The target is a DUF2383 domain-containing protein from Xanthomonadales.

Target sequence: MSTTSNLKDLIELLNDGEKFYDEAATKVKTAAYADLFRRMARQKQAIASDLSARLAAYGETAPQGGTMLGSLRKFYTDMRASMTKDNEAVYVGQLEQTEDRILEAFRDDLTQSEDMELRRIAERHYPDLKRTHDEMRDLKRRLAA

Starting antibody Fv, numbered sequentially along each chain: VH: QVQLQESGPGLVKPSETLSLTCTVSGFSVSSDLWHWVRQAPGKGLEWLGVIFYDGGTKYNTPFTSRLTISVDTSKNQFSLKLSSVTAADTAVYYCARLSMYPRNHWGQGTLVTVSS VL: EIVLTQSPDFQSVTPKEKVTITCRASQSVDSYLHWYQQKPDQSPKLLIKHASRLASGIPSRFSGSGSGTDFTLTINSLEAEDAATYYCQQWYSKILTFGQGTKLEIK

In silico complex, binder last:
């Protein structure tokens, strides 16, 4: 596994997630969803901060803000352009898809890393990340019903 | 972990429809973008199209009139249909997840021959 | 549509030598240029992502550089298992494209 390359990609995904949660929180009408989204943004920020600190130990600079990640960024750009009205189900669906990718990265990359400090970061965040992923999945299902 | 597997007939008659299915395991088909890529014998890779999370599609220009990509979330599968095939459509067909993060995944590929 | 043109189309190389393969895009793709390796009868395998980021499990003898329109894949000390066809790939525009491929053979 290319540790610094994967780490930069994950930090970028977390930064994108933070921004999308903050944006969605300003557009949804249900106060409870706005509160949830702001908490999710802070969670992504906290994880990105821990990973950025580890990246710095490799002598690498952490990506600032969200950047384009090839096909993923192009998908988000196309989806944002196609939205013409505020729709809570659409935002929740997109945010839940991001949660799936973050959870996959933790499960398959960080917990399996040869870097012991990355494994410790993963162990610290994974229980909360799994819990909040499941909350978003359940919300997506309720809004699709 | 994530695995992709193509399935479908290996022989298709000219003018008929080529139909393939990709079964995804280890990850939800509704949580990423899914691609079809083909490679004629001895030739390079040719992108056919992609299906997005919500069922939207984008197709490579030569295929816009003949290609349909669809998803079946209940079976965790996505599919390809290419109508009005000719010998030029003989190729190995790959389903793929072309995400640069966390990782790229390809099926093993399936040869489809268009012959009388 | 963004056309990717690779050079050379074919190269016969000696083990341990340095190999350089280029990819030129018909218009800027920023850093959204990726490299794949494909061995006979195998699926393509991602080598380099975003011009210069090494993919998981890829040996450090592989490296990538470039941005905009001109990109380079380098194999610093060629090994026998590196005999393969190499493709560049972009999806900066609406249509994803691959380069035509560069076939490397071992002398």
């Amino acid at each position: 596994m290319s540790t610094t390359s994967n780490l930069k990609d994950l930090i970028e995904l977390l930064n994108d997630g933070e921004k999308f949660y903050d944006e969605a929180a300003t557009k949804v009408k249900t106060a409870a969803y706005a509160d949830l989204f702001r908490r999710m943004a802070r969670q992504k920020q906290a994880i990105a901060s821990d990973l950025s600190a580890r990246l710095a130990a490799y002598g690498e600079t952490a990506p600032q803000g969200g950047t384009m990640l090839g096909s993923l960024r192009k998908f988000y750009t196309d989806m944002r352009a196609s939205m013409t009205k505020d729709n809570e189900a659409v935002y929740v669906g997109q945010l839940e898809q991001t949660e799936d990718r973050i959870l996959e990265a933790f499960r398959d990359d960080l917990t399996q890393s040869e870097d012991m400090e990355l494994r410790r970061i993963a162990e610290r965040h994974y229980p909360d990340l799994k819990r909040t992923h499941d909350e978003m999945r359940d919300l997506k299902r309720r809004l699709a019903a | 972990q994530v695995q992709l597997q193509e399935s479908g007939p290996g022989l298709v008659k000219p003018s008929e429809t080529l139909s393939l299915t990709c079964t995804v395991s280890g990850f939800s088909v509704s949580s990423d973008l899914w691609h079809w890529v083909r490679q004629a014998p001895g030739k390079g890779l040719e992108w056919l199209g992609v299906i997005f999370y919500d069922g939207g599609t984008k197709y490579n220009t030569p295929f816009t009139s003949r290609l349909t990509i669809s998803v079946d979330t209940s079976k965790n599968q996505f599919s390809l249909k290419l109508s009005s095939v000719t010998a030029a459509d003989t190729a190995v067909y790959y389903c793929a997840r072309l995400s640069m993060y966390p990782r790229n995944h390809w099926g093993q590929g399936t040869l489809v021959t268009v012959s009388s | 549509e963004i056309v990717l043109t690779q050079s050379p189309d074919f190269q016969s190389v000696t083990p341990k030598e340095k190999v350089t393969i280029t990819c030129r895009a018909s218009q800027s793709v920023d850093s959204y240029l990726h490299w794949y390796q494909q061995k006979p009868d195998q699926s393509p395998k991602l080598l380099i992502k975003h011009a210069s980021r090494l993919a998981s499990g890829i040996p450090s003898r592989f490296s990538g550089s470039g941005s905009g329109t001109d990109f380079t894949l380098t194999i610093n000390s060629l090994e026998a298992e590196d005999a393969a066809t190499y493709y560049c790939q972009q999806w900066y525009s609406k249509i994803l494209t691959f380069g035509q491929g560069t076939k490397l053979e071992i002398k």

Every structure and outcome here is a computed prediction, and nothing was measured.

Q: With the starting design as the reference, what does proline in place of heavy-chain Tyr53 do?

A: It is predicted to destabilize the complex. The CDR-H2 tyrosine rests against target Phe75 and Gln97, whereas the mutant cannot be placed reliably. Proline restricts the backbone, which this version of the loop may tolerate poorly.

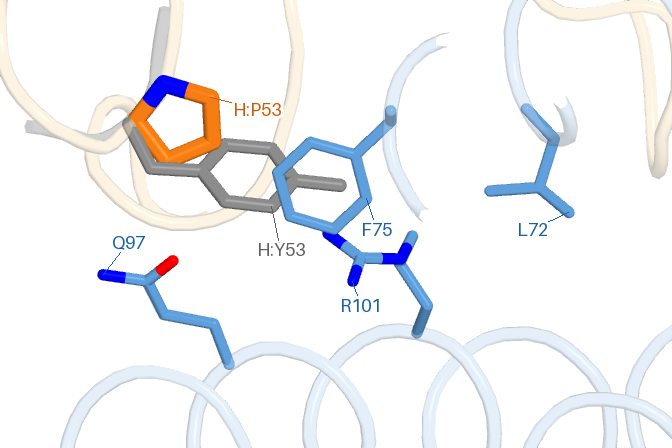
Proline (orange) in place of heavy-chain Tyr53 (gray), with target Leu72, Phe75, Gln97 and Arg101 (blue). Throughout, dashed lines are the polar contacts of just the one model drawn; the text goes by what most predictions agree on, which may be fewer bonds.

Q: What about phenylalanine in place of heavy-chain Leu33, serine in place of light-chain Leu54 and proline in place of light-chain Lys94?

A: This mutant scores above the reference and replaces it. Leu33 touches only target Ser71, while the larger Phe33 also reaches target Phe75. Ser54 keeps a backbone hydrogen bond to target Ser5, and position 94 makes no consistent contact either way. Aromatic packing plausibly helps, though no replacement is isolated.

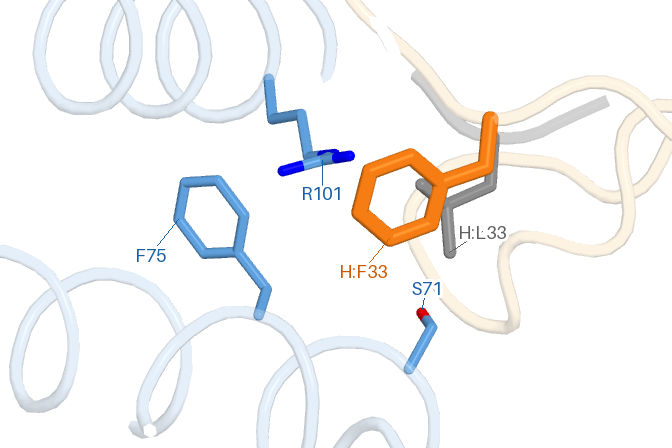
Phenylalanine in place of heavy-chain Leu33, with target Ser71, Phe75 and Arg101.

Q: How does glutamate in place of heavy-chain Arg103 fare?

A: It is predicted to diminish binding sharply. The CDR-H3 arginine lies against target Asp108 and forms a salt bridge with target Asp109. The mutant has no dependable pose, probably because these acids repel glutamate.

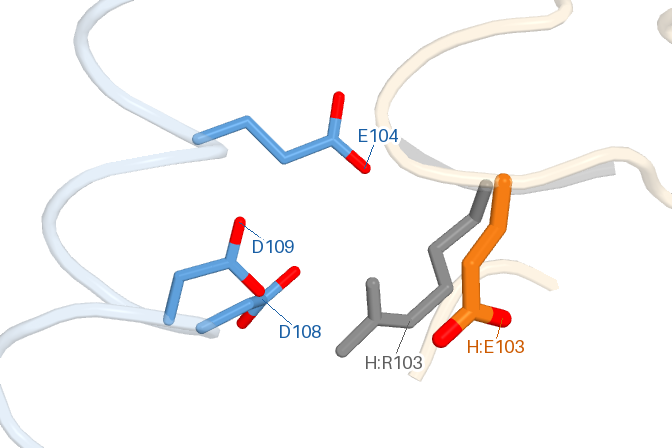
Glutamate in place of heavy-chain Arg103, with target Glu104, Asp108 and Asp109.

Q: What follows from proline in place of heavy-chain Tyr53, glycine in place of heavy-chain Asp54 and leucine in place of light-chain Ser54?

A: Together they are predicted to stabilize the complex, making this the reference. Pro53 retains contact with target Phe75 and Gln97, Gly54 grazes that glutamine, and Leu54 keeps its backbone bond. Heavy-chain Phe33 and Phe52 gain packing on target Leu72 and Phe75 respectively, although heavy-chain Asp32 loses its salt bridge to target Arg101. Flexible Gly54, or the Phe33 now present, may accommodate the previously unfavorable proline.

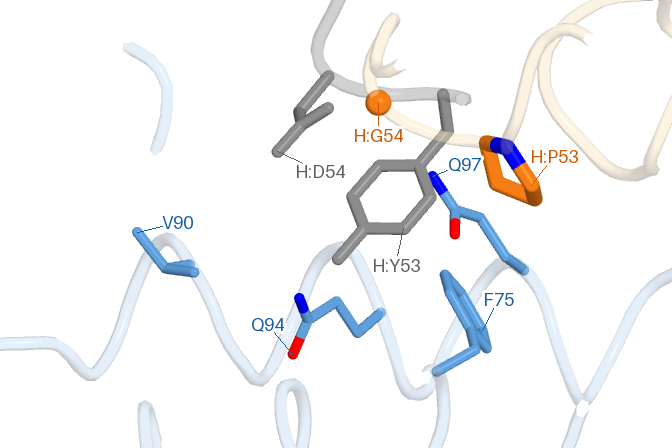
Proline and glycine in place of heavy-chain Tyr53 and Asp54, with target Phe75, Val90, Gln94 and Gln97.

Q: What does asparagine in place of heavy-chain Pro53 do?

A: It scores far below the reference. Asparagine keeps both of proline's contacts and adds a hydrogen bond to target Gln97, but heavy-chain Phe52 leaves target Phe75, among other shifts. Loop shape may matter more here than an extra bond.

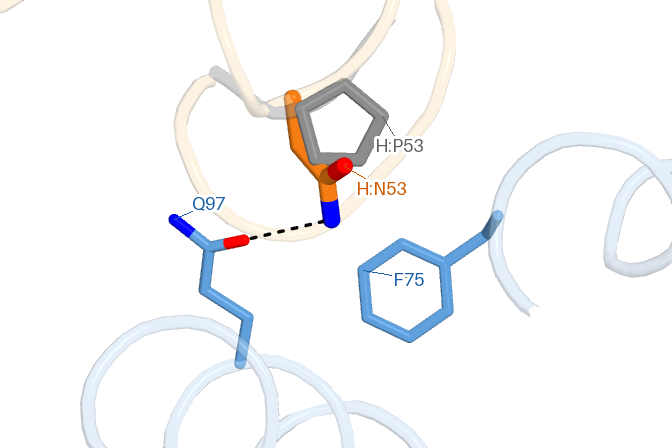
Asparagine in place of heavy-chain Pro53, with target Phe75 and Gln97.

Q: What about valine in place of heavy-chain Phe33, histidine in place of heavy-chain Pro102 and glutamine in place of light-chain Lys49?

A: The combination is predicted to destabilize the complex severely, and its pose is uncertain. In the reference, Phe33 meets target Leu72 and Phe75, Pro102 meets target Ala105, and Lys49 pairs with target Asp9. Losing the ring or the charge could each contribute.

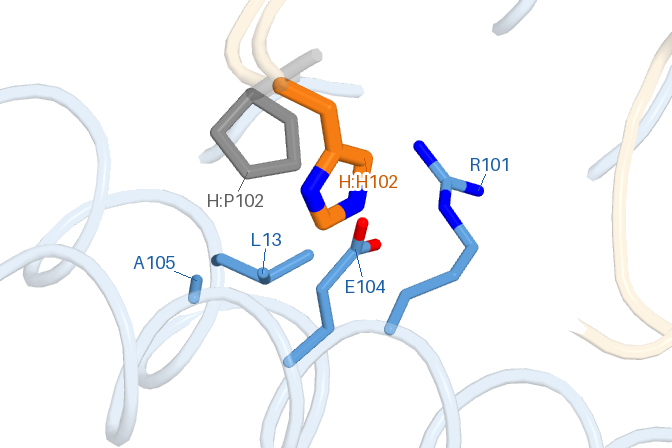
Histidine in place of heavy-chain Pro102, overlaid on the reference pose, with target Leu13, Arg101, Glu104 and Ala105.

Q: How does phenylalanine in place of light-chain Trp91 fare?

A: It is predicted to boost binding and is carried forward. The smaller CDR-L3 ring gives up packing on target Leu72, while the residue adds a backbone-to-backbone hydrogen bond with target Ser71. Reduced bulk may let the loop settle closer. New hydrogen bonds also reach target Asn6 and Gln97.

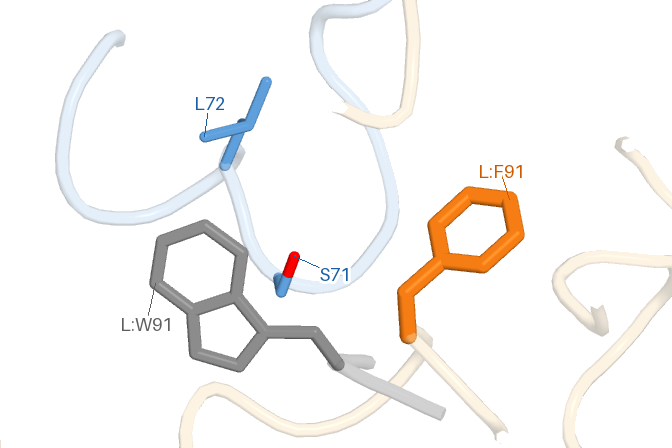
Phenylalanine in place of light-chain Trp91, with target Ser71 and Leu72.

Q: What happens with tyrosine in place of heavy-chain Pro102?

A: The mutant scores about level with the reference, which stays. Proline only brushes target Asp9 and Ala105, whereas tyrosine packs against target Leu13. Heavy-chain Tyr101 loses its hydrogen bond to target Glu12, perhaps offsetting that gain.

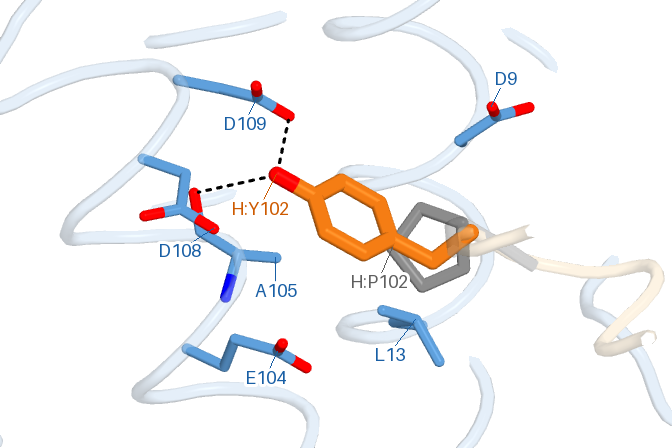
Tyrosine in place of heavy-chain Pro102, with target Asp9, Leu13 and Ala105.

Q: What about threonine in place of heavy-chain Gly54, glycine in place of heavy-chain Arg97 and alanine in place of light-chain Ser93?

A: These are predicted to diminish binding greatly. Thr54 reaches target Phe75 and position 93 stays marginal, but the salt bridge from Arg97 to target Glu104 disappears. That loss is a likely cause, though a stiffer position 54 could contribute.

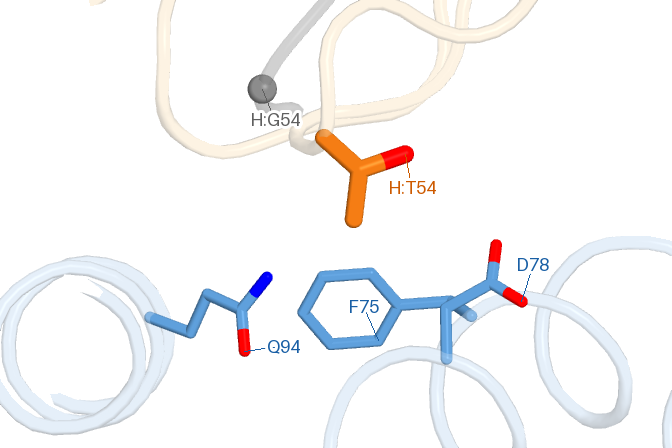
Threonine in place of heavy-chain Gly54, with target Phe75, Asp78 and Gln94.

Q: What comes of serine in place of heavy-chain Phe52, alanine in place of heavy-chain Met100 and methionine in place of light-chain Phe91?

A: The mutant scores below the reference. Position 52 loses target Phe75, and position 100 its faint contact with target Thr67. Light-chain positions 91 and 92 retain less hydrogen bonding to target Ser71, which may account for part of the drop.

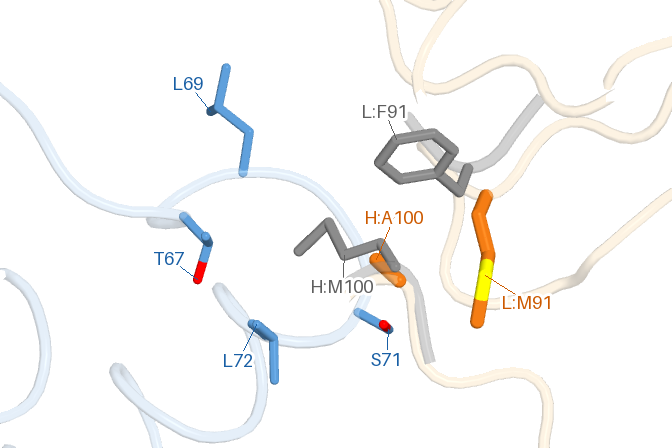
Methionine in place of light-chain Phe91 and alanine in place of heavy-chain Met100, with target Thr67, Leu69, Ser71 and Leu72.

Q: And asparagine in place of heavy-chain Pro53, again with alanine in place of heavy-chain Met100 and methionine in place of light-chain Phe91?

A: This set is predicted to destabilize the complex. Asn53 bonds to target Gln97 and Ala100 meets target Leu69, but Met91 bonds to target Gly70 instead of Ser71. Heavy-chain Phe52 again leaves target Phe75, suggesting that proline helps position it.

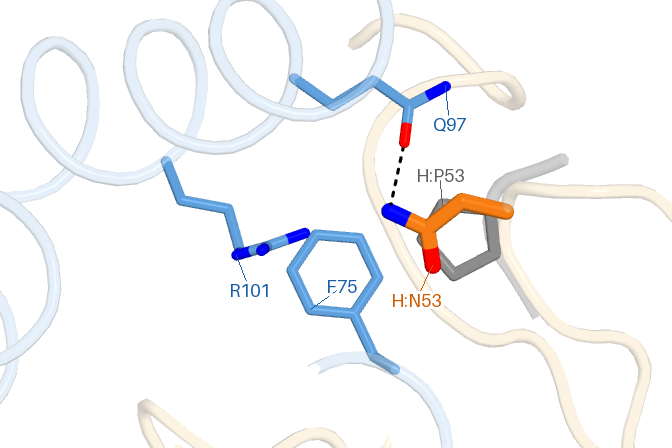
Asparagine in place of heavy-chain Pro53, with target Phe75, Gln97 and Arg101.

Q: What does tryptophan in place of heavy-chain Phe52 do?

A: Predicted binding hardly changes, and the reference stands. The larger ring keeps target Phe75 and adds target Ser71 and Lys74. Light-chain Phe91 loses its bonds to that serine, possibly an even trade.

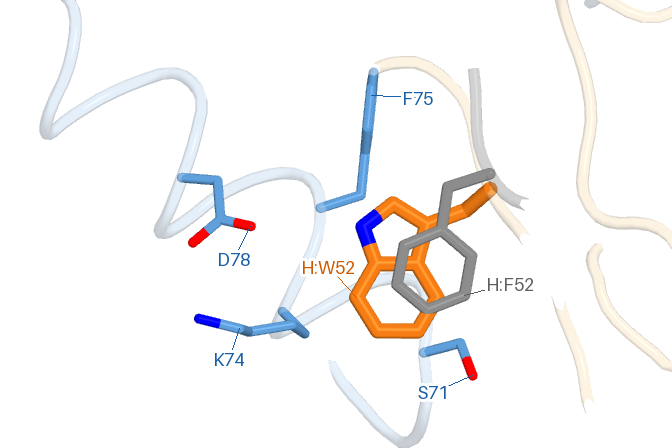
Tryptophan in place of heavy-chain Phe52, with target Ser71, Lys74, Phe75 and Asp78.

Q: What about tryptophan in place of heavy-chain Tyr101, isoleucine in place of light-chain Tyr32 and serine in place of light-chain Arg53?

A: The mutant scores far below the reference and has no trustworthy placement. Previously, Tyr101 contacts target Asp9, Glu12 and Thr67, Tyr32 covers target Leu69 and Gly70, and Arg53 pairs with both acids. Altered shape and lost charge cannot be separated here.

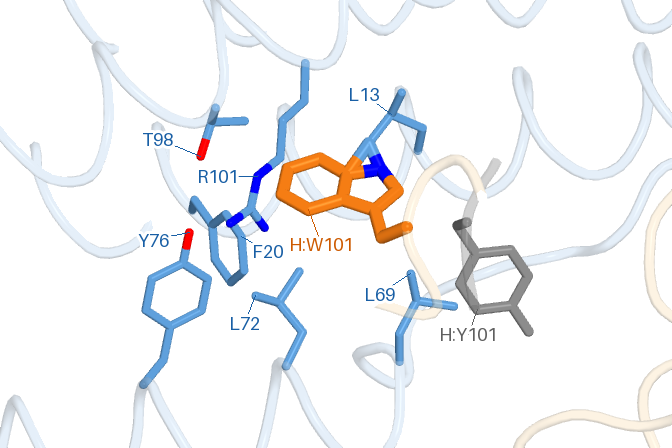
Tryptophan in place of heavy-chain Tyr101, with target Leu13, Phe20, Leu69 and Leu72.

Q: How does tyrosine in place of heavy-chain Arg97 fare?

A: It is predicted to destabilize the complex strongly, leaving the pose unresolved. Neutral tyrosine cannot reproduce the salt bridge to target Glu104. Together with the Gly97 mutant, this suggests that the positive charge matters.

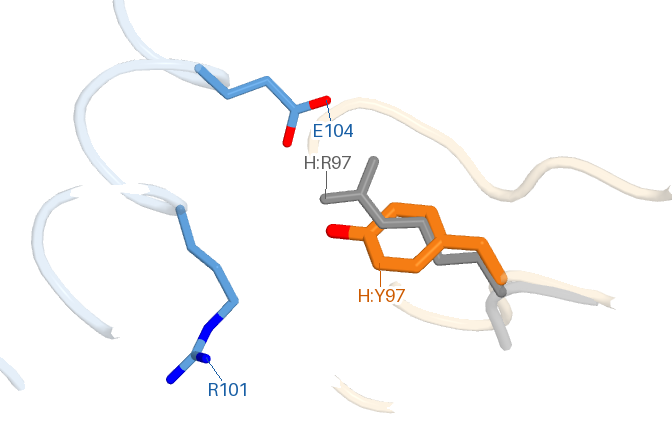
Tyrosine in place of heavy-chain Arg97, overlaid on the reference pose, with target Arg101 and Glu104.

Q: What happens with alanine in place of heavy-chain Phe52?

A: It roughly ties with the reference and is not kept. Position 52 loses target Phe75, while heavy-chain Met100 gains target Leu69. The ring appears dispensable, perhaps because heavy-chain Phe33 and Pro53 also cover that target phenylalanine.

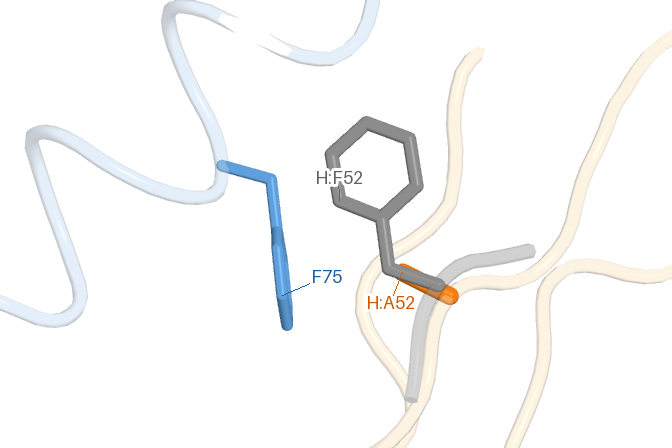
Alanine in place of heavy-chain Phe52, with target Phe75.

Q: What about leucine in place of heavy-chain Pro53, glycine in place of heavy-chain Met100 and serine in place of light-chain Pro94?

A: They are predicted to diminish binding. Leu53 keeps target Phe75 and adds target Gln97, Gly100 makes no lasting contact, and position 94 stays peripheral. Heavy-chain Phe52 shifts from target Phe75 to Lys74. Removing two prolines and adding glycine may loosen the loops.

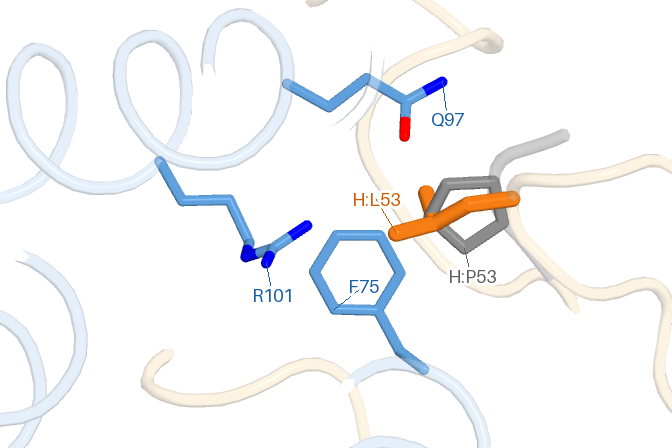
Leucine in place of heavy-chain Pro53, with target Phe75, Gln97 and Arg101.

The best design overall is the mutant that introduces light-chain Phe91: VH: QVQLQESGPGLVKPSETLSLTCTVSGFSVSSDFWHWVRQAPGKGLEWLGVIFPGGGTKYNTPFTSRLTISVDTSKNQFSLKLSSVTAADTAVYYCARLSMYPRNHWGQGTLVTVSS VL: EIVLTQSPDFQSVTPKEKVTITCRASQSVDSYLHWYQQKPDQSPKLLIKHASRLASGIPSRFSGSGSGTDFTLTINSLEAEDAATYYCQQFYSPILTFGQGTKLEIK

It differs from the start by heavy-chain Phe33, Pro53 and Gly54 and light-chain Phe91 and Pro94. It scores far above the start, with moderate confidence in its predicted interface.

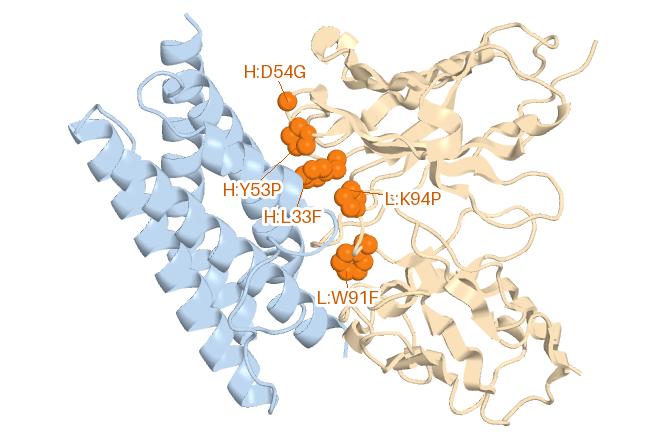
The final complex, with the target pale blue, the binder pale orange and side chains that differ from the start as orange spheres.

Against this target, the predictions favor positive side chains facing the helical acids: heavy-chain Arg97 at target Glu104, heavy-chain Arg103 at target Asp108 and Asp109, light-chain Lys49 at target Asp9, and light-chain Arg53 at target Asp9 and Glu12. Only the heavy-chain pair is tested by single replacements.

They also favor ring packing: heavy-chain Phe33 and Pro53, with Gly54 alongside, at target Phe75, and, less certainly, heavy-chain Tyr101 at target Glu12 and light-chain Tyr32 at target Leu69. Phenylalanine suits light-chain position 91, whose backbone meets target Ser71. Heavy-chain positions 52 and 102 tolerate some variation. The changes to avoid are removing or reversing the positive charges and trading heavy-chain Pro53, in this setting, for a side chain that merely adds contacts.